# Nanobody substitutions against a Corallococcus CdiI immunity domain

The target was a CdiI immunity protein domain-containing protein from Corallococcus, and the binder was a 112-residue nanobody.

Target sequence: MSGLPPDDVLADYLAQELRPDANRAQGMLNVLASLRQGRRERWDVTGETWSLELNRARASIHSEVAIPGRSQDLPLEEFEDAIRSWLEFMELSRAH

Starting nanobody: EVQLVESGGGLVQAGGSLRLSCVASGIISYLHPNAWYRQPPGNERDWVATILFSIAEYADSVKGRFTVSRDNAKNTLYLQMNSLEPEDTATYYCWDRRRDIWGQGTLVTVSS

Folding the sequences together gives this model.
Amino acid sequence: MSGLPPDDVLADYLAQELRPDANRAQGMLNVLASLRQGRRERWDVTGETWSLELNRARASIHSEVAIPGRSQDLPLEEFEDAIRSWLEFMELSRAH
Amino acid sequence: EVQLVESGGGLVQAGGSLRLSCVASGIISYLHPNAWYRQPPGNERDWVATILFSIAEYADSVKGRFTVSRDNAKNTLYLQMNSLEPEDTATYYCWDRRRDIWGQGTLVTVSS
């Protein structure tokens, strides 16, 4: 299986929580670094719209508002790639 | 070594449509950006559109007329161009951000 589900939870999460503010994305990268380095074992946050559960192996994203429930689970490395790509995407869009 | 090959360019009347394709010889990752740029004759290369995940952004000059998409199973990026204007005349290039590589380009000429 090479693609994501039609319901693109990852894209929605990033657009809604990490909007065009690079500081939020950088903050998440700092959290991911702490997990990779073993300074923490997990990092969980429950927001009004989205919750995120991170451990050293995986990221789990859950909608707090969608009916039926929407969630996505992916390797932590892929989640980190997505965050970095989101930063690049914002920079590419901003430059024009 | 991955290569990108654009196709679908040609001569079209103003108001017409074209669909450009960009086929990669390797994997186009859903997790990394891909983009279209264009270079009008005698001018610098301009950004047209970027796609990441299922999200696309467009230059103001093409919003509402152009649509970028990709089929990751086919390693192909598309640009649907509608309501073409003479100002859209350019060589169109696809770009793979992950590898920082460009295709050779496909020429689009829009006549009055």
């Amino acid at each position: 299986m090479s693609g994501l589900p039609p319901d693109d939870v990852l894209a929605d999460y990033l657009a809604q929580e990490l909007r065009p503010d690079a500081n939020r994305a950088q903050g998440m990268l700092n959290v991911l670094a702490s997990l990779r380095q073993g300074r923490r074992e997990r990092w969980d946050v429950t927001g009004e719209t989205w919750s995120l559960e991170l451990n050293r192996a995986r990221a789990s994203i859950h909608s707090e508002v969608a009916i039926p429930g929407r969630s996505q689970d992916l390797p932590l490395e892929e989640f980190e790639d997505a965050i970095r790509s989101w930063l690049e995407f914002m920079e590419l869009s901003r430059a024009h | 070594e991955v290569q990108l090959v654009e196709s679908g360019g040609g001569l079209v009347q103003a108001g017409g449509s074209l669909r450009l394709s960009c086929v990669a010889s390797g994997i186009i990752s859903y997790l990394h950006p891909n983009a279209w740029y264009r270079q009008p004759p005698g001018n610098e290369r301009d950004w047209v559109a970027t796609i990441l995940f299922s999200i696309a952004e467009y230059a103001d000059s093409v919003k509402g007329r152009f649509t970028v998409s990709r089929d990751n199973a086919k390693n192909t990026l598309y640009l649907q161009m509608n309501s073409l204007e003479p100002e859209d005349t350019a060589t169109y290039y696809c770009w793979d951000r992950r590898r920082d590589i460009w295709g050779q380009g496909t020429l689009v000429t829009v006549s009055s």

The site was largely helical. One side was formed by target D7, D8, L10, A11, L14 and A15, and the other by the stretch from E78 to S93, which mixed acidic residues with the hydrophobic W86, F89 and L92. The nanobody met it with all three CDRs and framework residue W47. Numbering is sequential along each chain and follows no antibody scheme.

All structures and binding effects came from computation, not experiment. Each round was compared with the baseline, the best design up to that point.

## 1. N34S

N34S was evaluated for its effect on binding, and the prediction was unfavorable. Neither asparagine nor serine at this CDR1 position held a steady contact with the target. Binder H32 gained a hydrogen bond to target S85, while binder W95 lost its packing against target L92. The effect may have been indirect, but the contacts did not establish a cause.

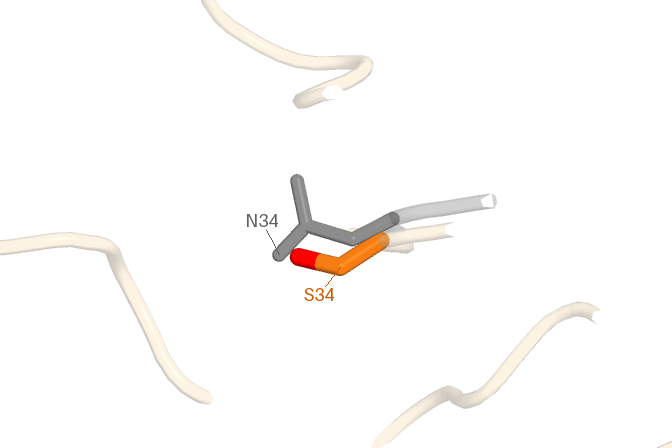
Close-up of N34S, with the old side chain gray and the new one orange; target residues, blue in the close-ups, were too distant to draw. Throughout, dashed lines are the polar contacts of just the one model drawn; some don't hold up in repeat predictions, and the text doesn't count them.

## 2. L31M and F53D

With L31M and F53D, the nanobody was predicted to be a far poorer binder than the baseline. No reliable bound arrangement emerged. In CDR1, L31 had rested against target E78, and in CDR2, F53 had covered target L10, A11, L14 and A82. Burying aspartate's charge in that nonpolar patch was a plausible cause, although methionine's share was unknown.

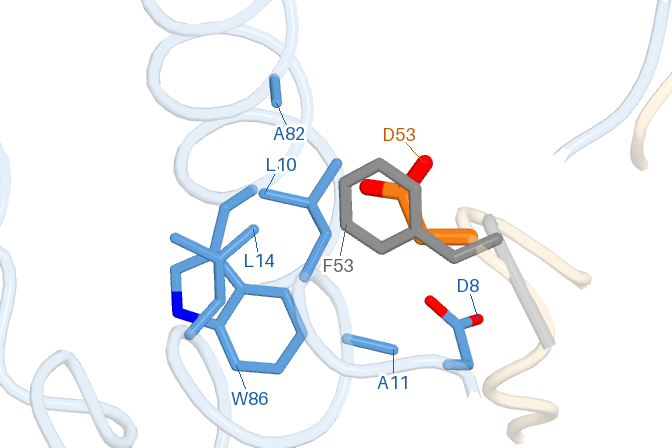
F53D, laid onto the earlier design's pose, with target L10, A11, L14 and A82.

## 3. Y30H and I55E

Introduced into the baseline, Y30H and I55E produced a large predicted loss in binding. The model could not place this variant with confidence. Binder Y30 had hydrogen-bonded to target D8, while I55 in CDR2 had lain against target A11, W86 and F89. Glutamate probably suited that hydrophobic surface poorly, but the substitutions were not separated.

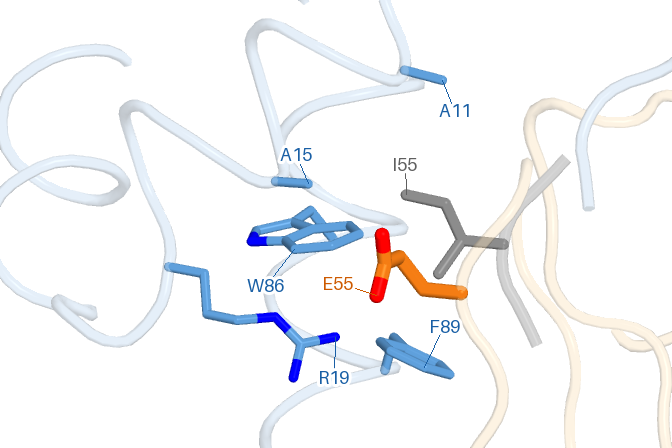
I55E with target A11, W86 and F89.

## 4. Y30D and L52F

The computed binding call for Y30D with L52F was a large loss. The docking geometry was again uncertain. Aspartate replaced the hydrogen-bond partner of target D8 with a like charge, and phenylalanine added bulk where CDR2's L52 had fitted against target S85, W86 and F89. Repulsion, crowding or both could have been responsible.

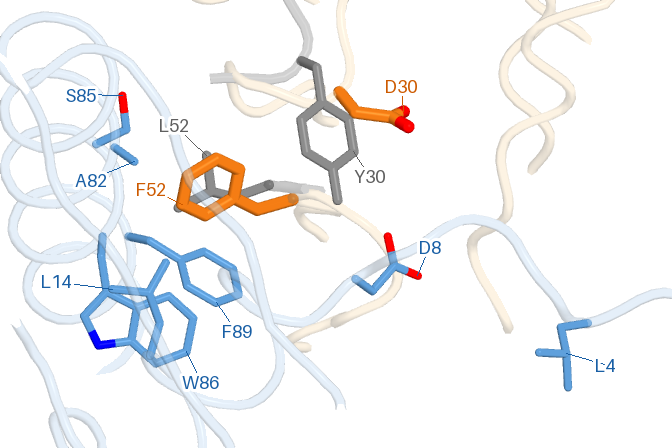
L52F and Y30D with target D8, S85, W86 and F89.

## 5. S54T and I55L

For S54T with I55L, the predicted outcome was a loss of affinity. Binder T54 kept serine's hydrogen bonds to target D8 and additionally touched target L4, while L55 met the same target A11, W86 and F89 as isoleucine. Altered branching may have worsened the fit of CDR2, but the contacts did not explain the loss.

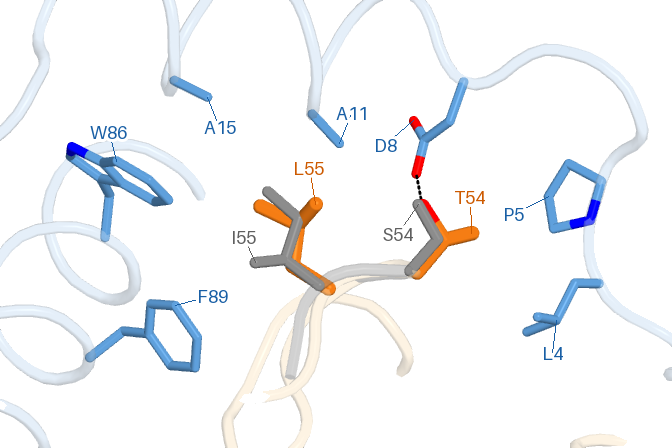
I55L and S54T with target L4, D8, A11, W86 and F89.

## 6. Y30E and T50S

Y30E and T50S were assessed together, and the predicted effect on binding was unfavorable. Binder E30 gave up tyrosine's hydrogen bond to target D8 and sat close to the like charge of target D7. In CDR2, S50 still touched target F89, as threonine had. Repulsion at position 30 was the more evident liability, though neither substitution was isolated.

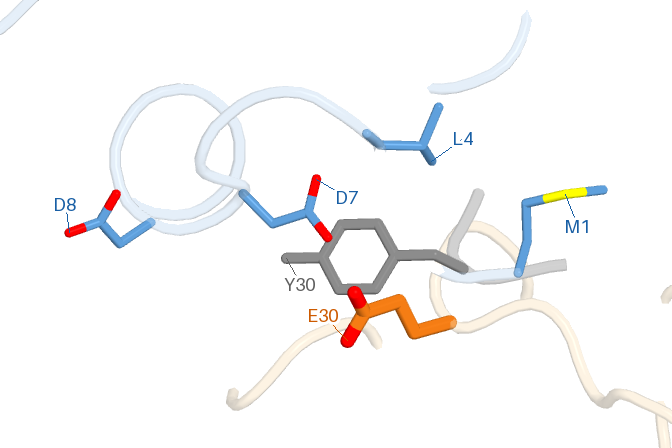
Y30E with target D7 and D8.

## 7. W95Y

W95Y made the nanobody a better predicted binder than the baseline. Tryptophan at this CDR3 position had leaned on target L92, whereas tyrosine made no steady contact. Binder R97 now lay against L92 and moved its salt bridge from target E88 to E91, and binder H32 gained a hydrogen bond to target D81. The smaller ring may have let its neighbors settle more favorably. W95Y was carried forward.

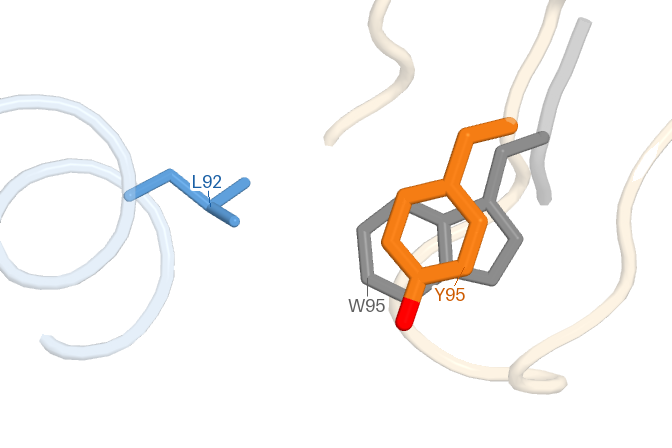
W95Y with target L92.

## 8. R97N and R98G

Introduced into the new baseline, R97N and R98G caused a large drop in predicted binding. In CDR3, N97 kept the packing against target E88 and L92 and hydrogen-bonded to E88, but the salt bridge to target E91 disappeared. Binder G98 retained neither arginine's salt bridges to target D81 and E88 nor its hydrogen bond to target S85. Removing both positive charges from an acidic helix was a likely cause, and glycine may also have loosened the loop.

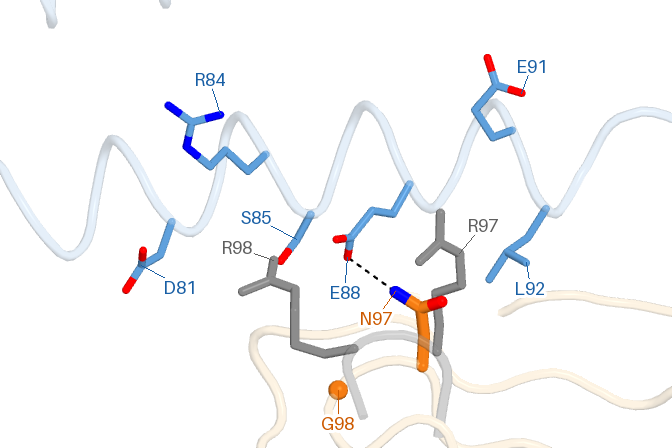
R97N and R98G with target D81, S85, E88, E91 and L92.

## 9. Y30R and P33V

The computed call for Y30R with P33V was a gain in binding. Binder R30 left tyrosine's partner, target D8, and formed salt bridges with target D7 and E78. Binder V33 extended proline's contact with target S85 to E88 and F89. Complementary charge and broader packing could each have helped, despite a lost hydrogen bond between binder S54 and target D8. Both substitutions entered the baseline.

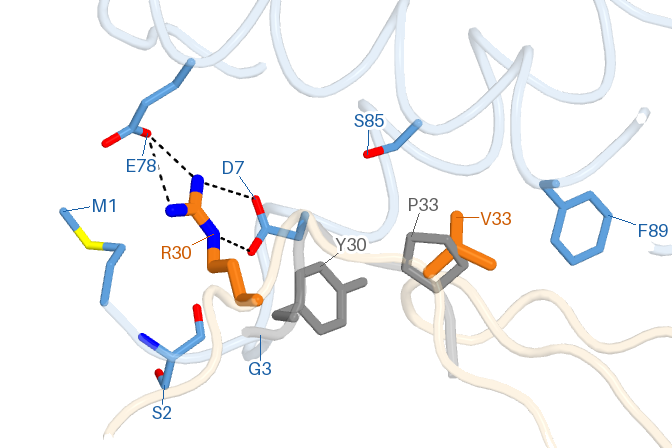
P33V and Y30R with target D7, E78, S85 and F89.

## 10. R30E

For R30E, the prediction was a loss of affinity. Arginine's salt bridges to target D7 and E78 vanished, and glutamate found no steady partner. Binder R98 also lost its salt bridge to target E88. This single substitution suggested that the acidic patch preferred positive to negative charge, consistent with rounds 4 and 6.

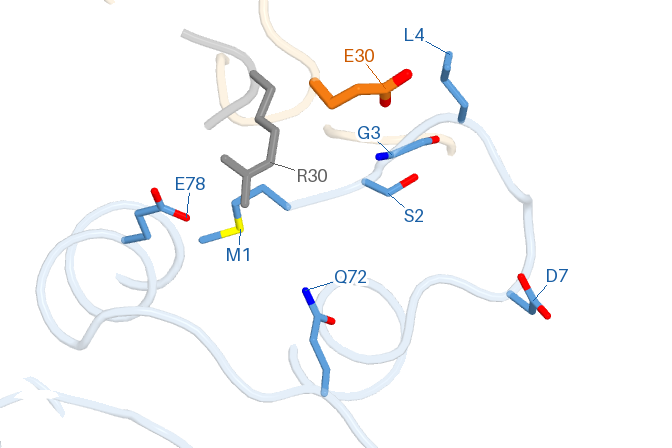
R30E with target D7 and E78.

## 11. L31A

L31A was evaluated next, and its predicted effect on binding was neutral. Alanine lost leucine's packing against target E78 and D81 but kept the backbone hydrogen bond to target S85. Nearby contacts were traded: binder R30 released target E78, while binder H32 bonded to target D81. The leucine side chain appeared dispensable, although the baseline retained it.

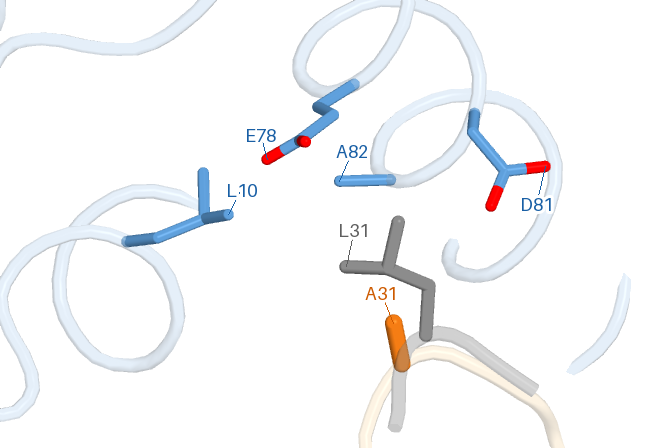
L31A with target E78, D81 and A82.

## 12. V33F and I55L

With V33F and I55L, the nanobody was expected to bind far more weakly than the baseline. Binder F33 still touched target S85 and E88 but lost F89, and L55 kept target W86 and F89 but lost A11. The whole nanobody shifted, with binder S54 and N72 reaching the target's N-terminus. The bulky ring may have displaced it, but I55L had also featured in round 5's loss and could have contributed.

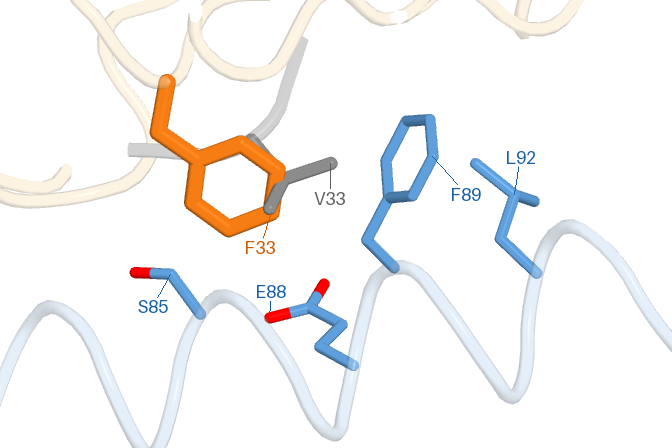
V33F with target S85, E88, F89 and L92.

## 13. Y95D and R98I

Introduced together, Y95D and R98I produced a large loss in modelled binding. In this baseline, binder Y95 had touched target L92, a contact aspartate did not keep. Binder I98 only grazed target S85, giving up arginine's hydrogen bonds and its salt bridges to target D81 and E88. Added negative charge near an acidic helix and a nonpolar group at a polar site were both plausible penalties.

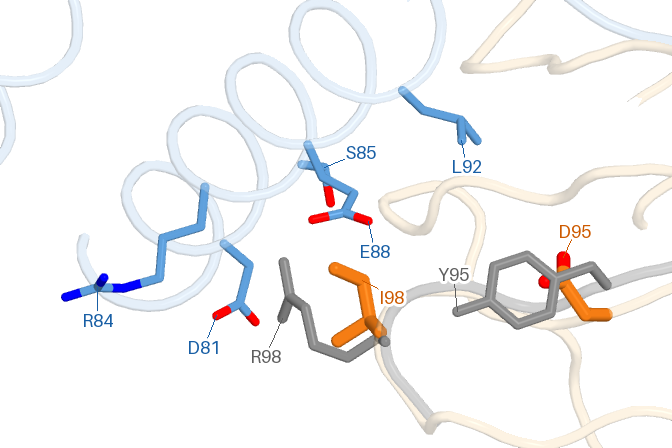
R98I and Y95D with target D81, S85, E88 and L92.

## 14. L31S

The predicted binding call for L31S was essentially no change. Like alanine, serine lost the packing against target E78 and D81 while preserving the backbone hydrogen bond to target S85. This supported the inference that position 31 contributed mainly through its main chain. The baseline stood.

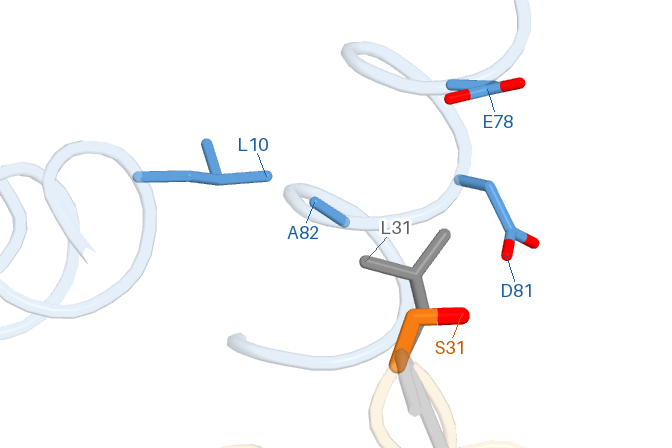
L31S with target E78, D81 and A82.

## 15. L31Y and L52E

For L31Y with L52E, the predicted outcome was a large loss of affinity. No dependable complex was obtained. Glutamate put a charge where binder L52 had met target S85, W86 and F89, probably a costly exchange beside aromatic rings. Tyrosine may also have crowded target E78, since tolerance of small residues at binder position 31 did not imply room for large ones.

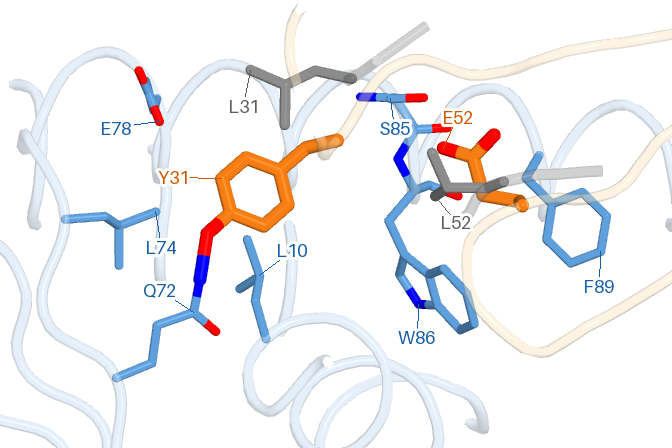
L31Y and L52E with target E78, S85, W86 and F89.

## 16. F53L and A56T

F53L and A56T were evaluated as a pair, and the binding prediction was favorable. Binder L53 kept phenylalanine's contacts with target D7, L10 and A11 but released L14, while binder I55 gained contacts with target L14 and A15. Binder T56, like alanine, only brushed target F89. A smaller hydrophobic residue at position 53 may have let CDR2 seat more closely, though threonine's contribution could not be excluded. Both were carried forward.

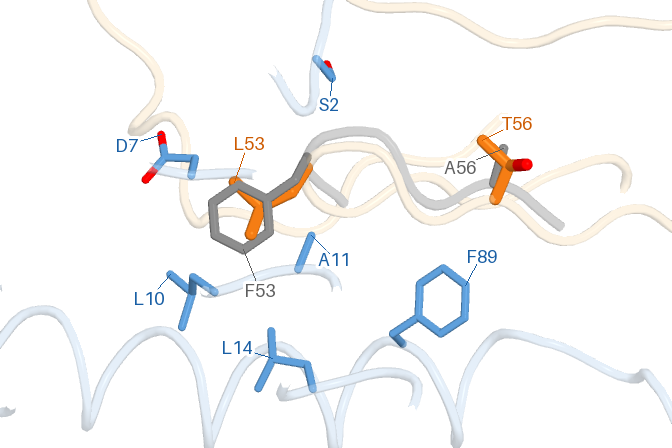
F53L and A56T with target D7, L10, A11, L14 and F89.

## 17. R98N

With R98N, the nanobody was predicted to bind on par with the baseline. Asparagine lost the salt bridges to target D81 and E88 but kept the hydrogen bond to target S85, and binder R97 took up a salt bridge with E88. Arginine at 98 was therefore replaceable. The S85 bond, absent with glycine and isoleucine, may have mattered more, although those variants each carried a second substitution. The baseline kept R98.

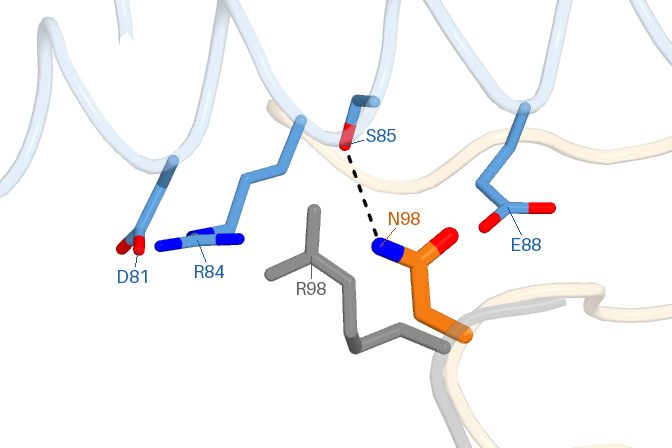
R98N with target D81, S85 and E88.

## 18. S54T and Y95L

Introduced into the baseline, S54T and Y95L produced no net change in predicted binding. Binder S54 had by now only skimmed target S2, G3 and A11, and threonine merely skimmed A11. Binder L95 lost tyrosine's contact with target L92. Both positions appeared fairly tolerant, hinting that I55L had been the liability in round 5, albeit on a different baseline. Neither substitution was kept.

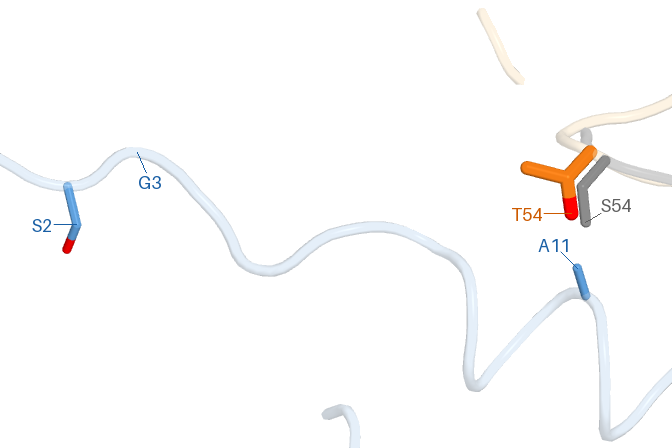
S54T with target S2, G3 and A11.

## The final design and the target's preferences

The best design came from round 16 and carried Y30R, P33V, F53L, A56T and W95Y. It was predicted to bind far better than the starting nanobody, with a confidently modelled interface.

Final nanobody: EVQLVESGGGLVQAGGSLRLSCVASGIISRLHVNAWYRQPPGNERDWVATILLSITEYADSVKGRFTVSRDNAKNTLYLQMNSLEPEDTATYYCYDRRRDIWGQGTLVTVSS

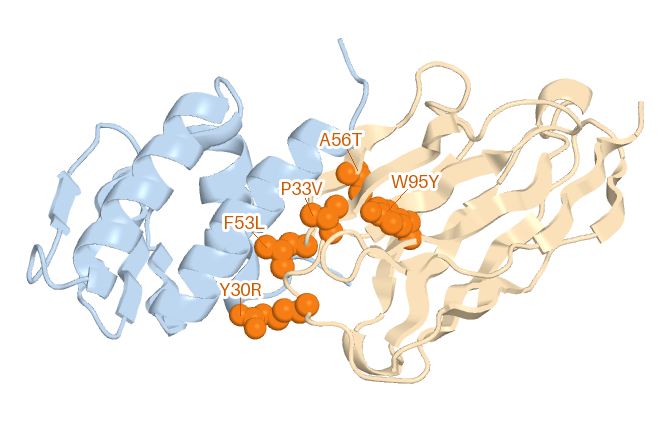
The whole final complex, with the target pale blue, the binder pale orange and side chains differing from the start as orange spheres.

The predictions favored a hydrophobic center of moderately sized side chains. Binder V33, L52, L53 and I55 together covered target L10, A11, L14, A15, W86 and F89, with binder T50 alongside. Around this center they favored positive charge: binder R30 faced target D7 and E78, and binder R97 reached target E91. Binder E57, never varied, paired with target R19.

Hydrogen bonds to target S85 came from the backbone of binder position 31, which tolerated leucine, alanine or serine, and from position 98, where arginine and asparagine served about equally. At binder position 95, tyrosine was preferred to tryptophan.

The predictions argued against glutamate at binder position 30 and serine at 34. Evidence from paired substitutions also disfavored acidic residues at 52, 53, 55 and 95, larger aromatic side chains at 31, 33 and 52, leucine at 55, and removing both CDR3 arginines at 97 and 98 together.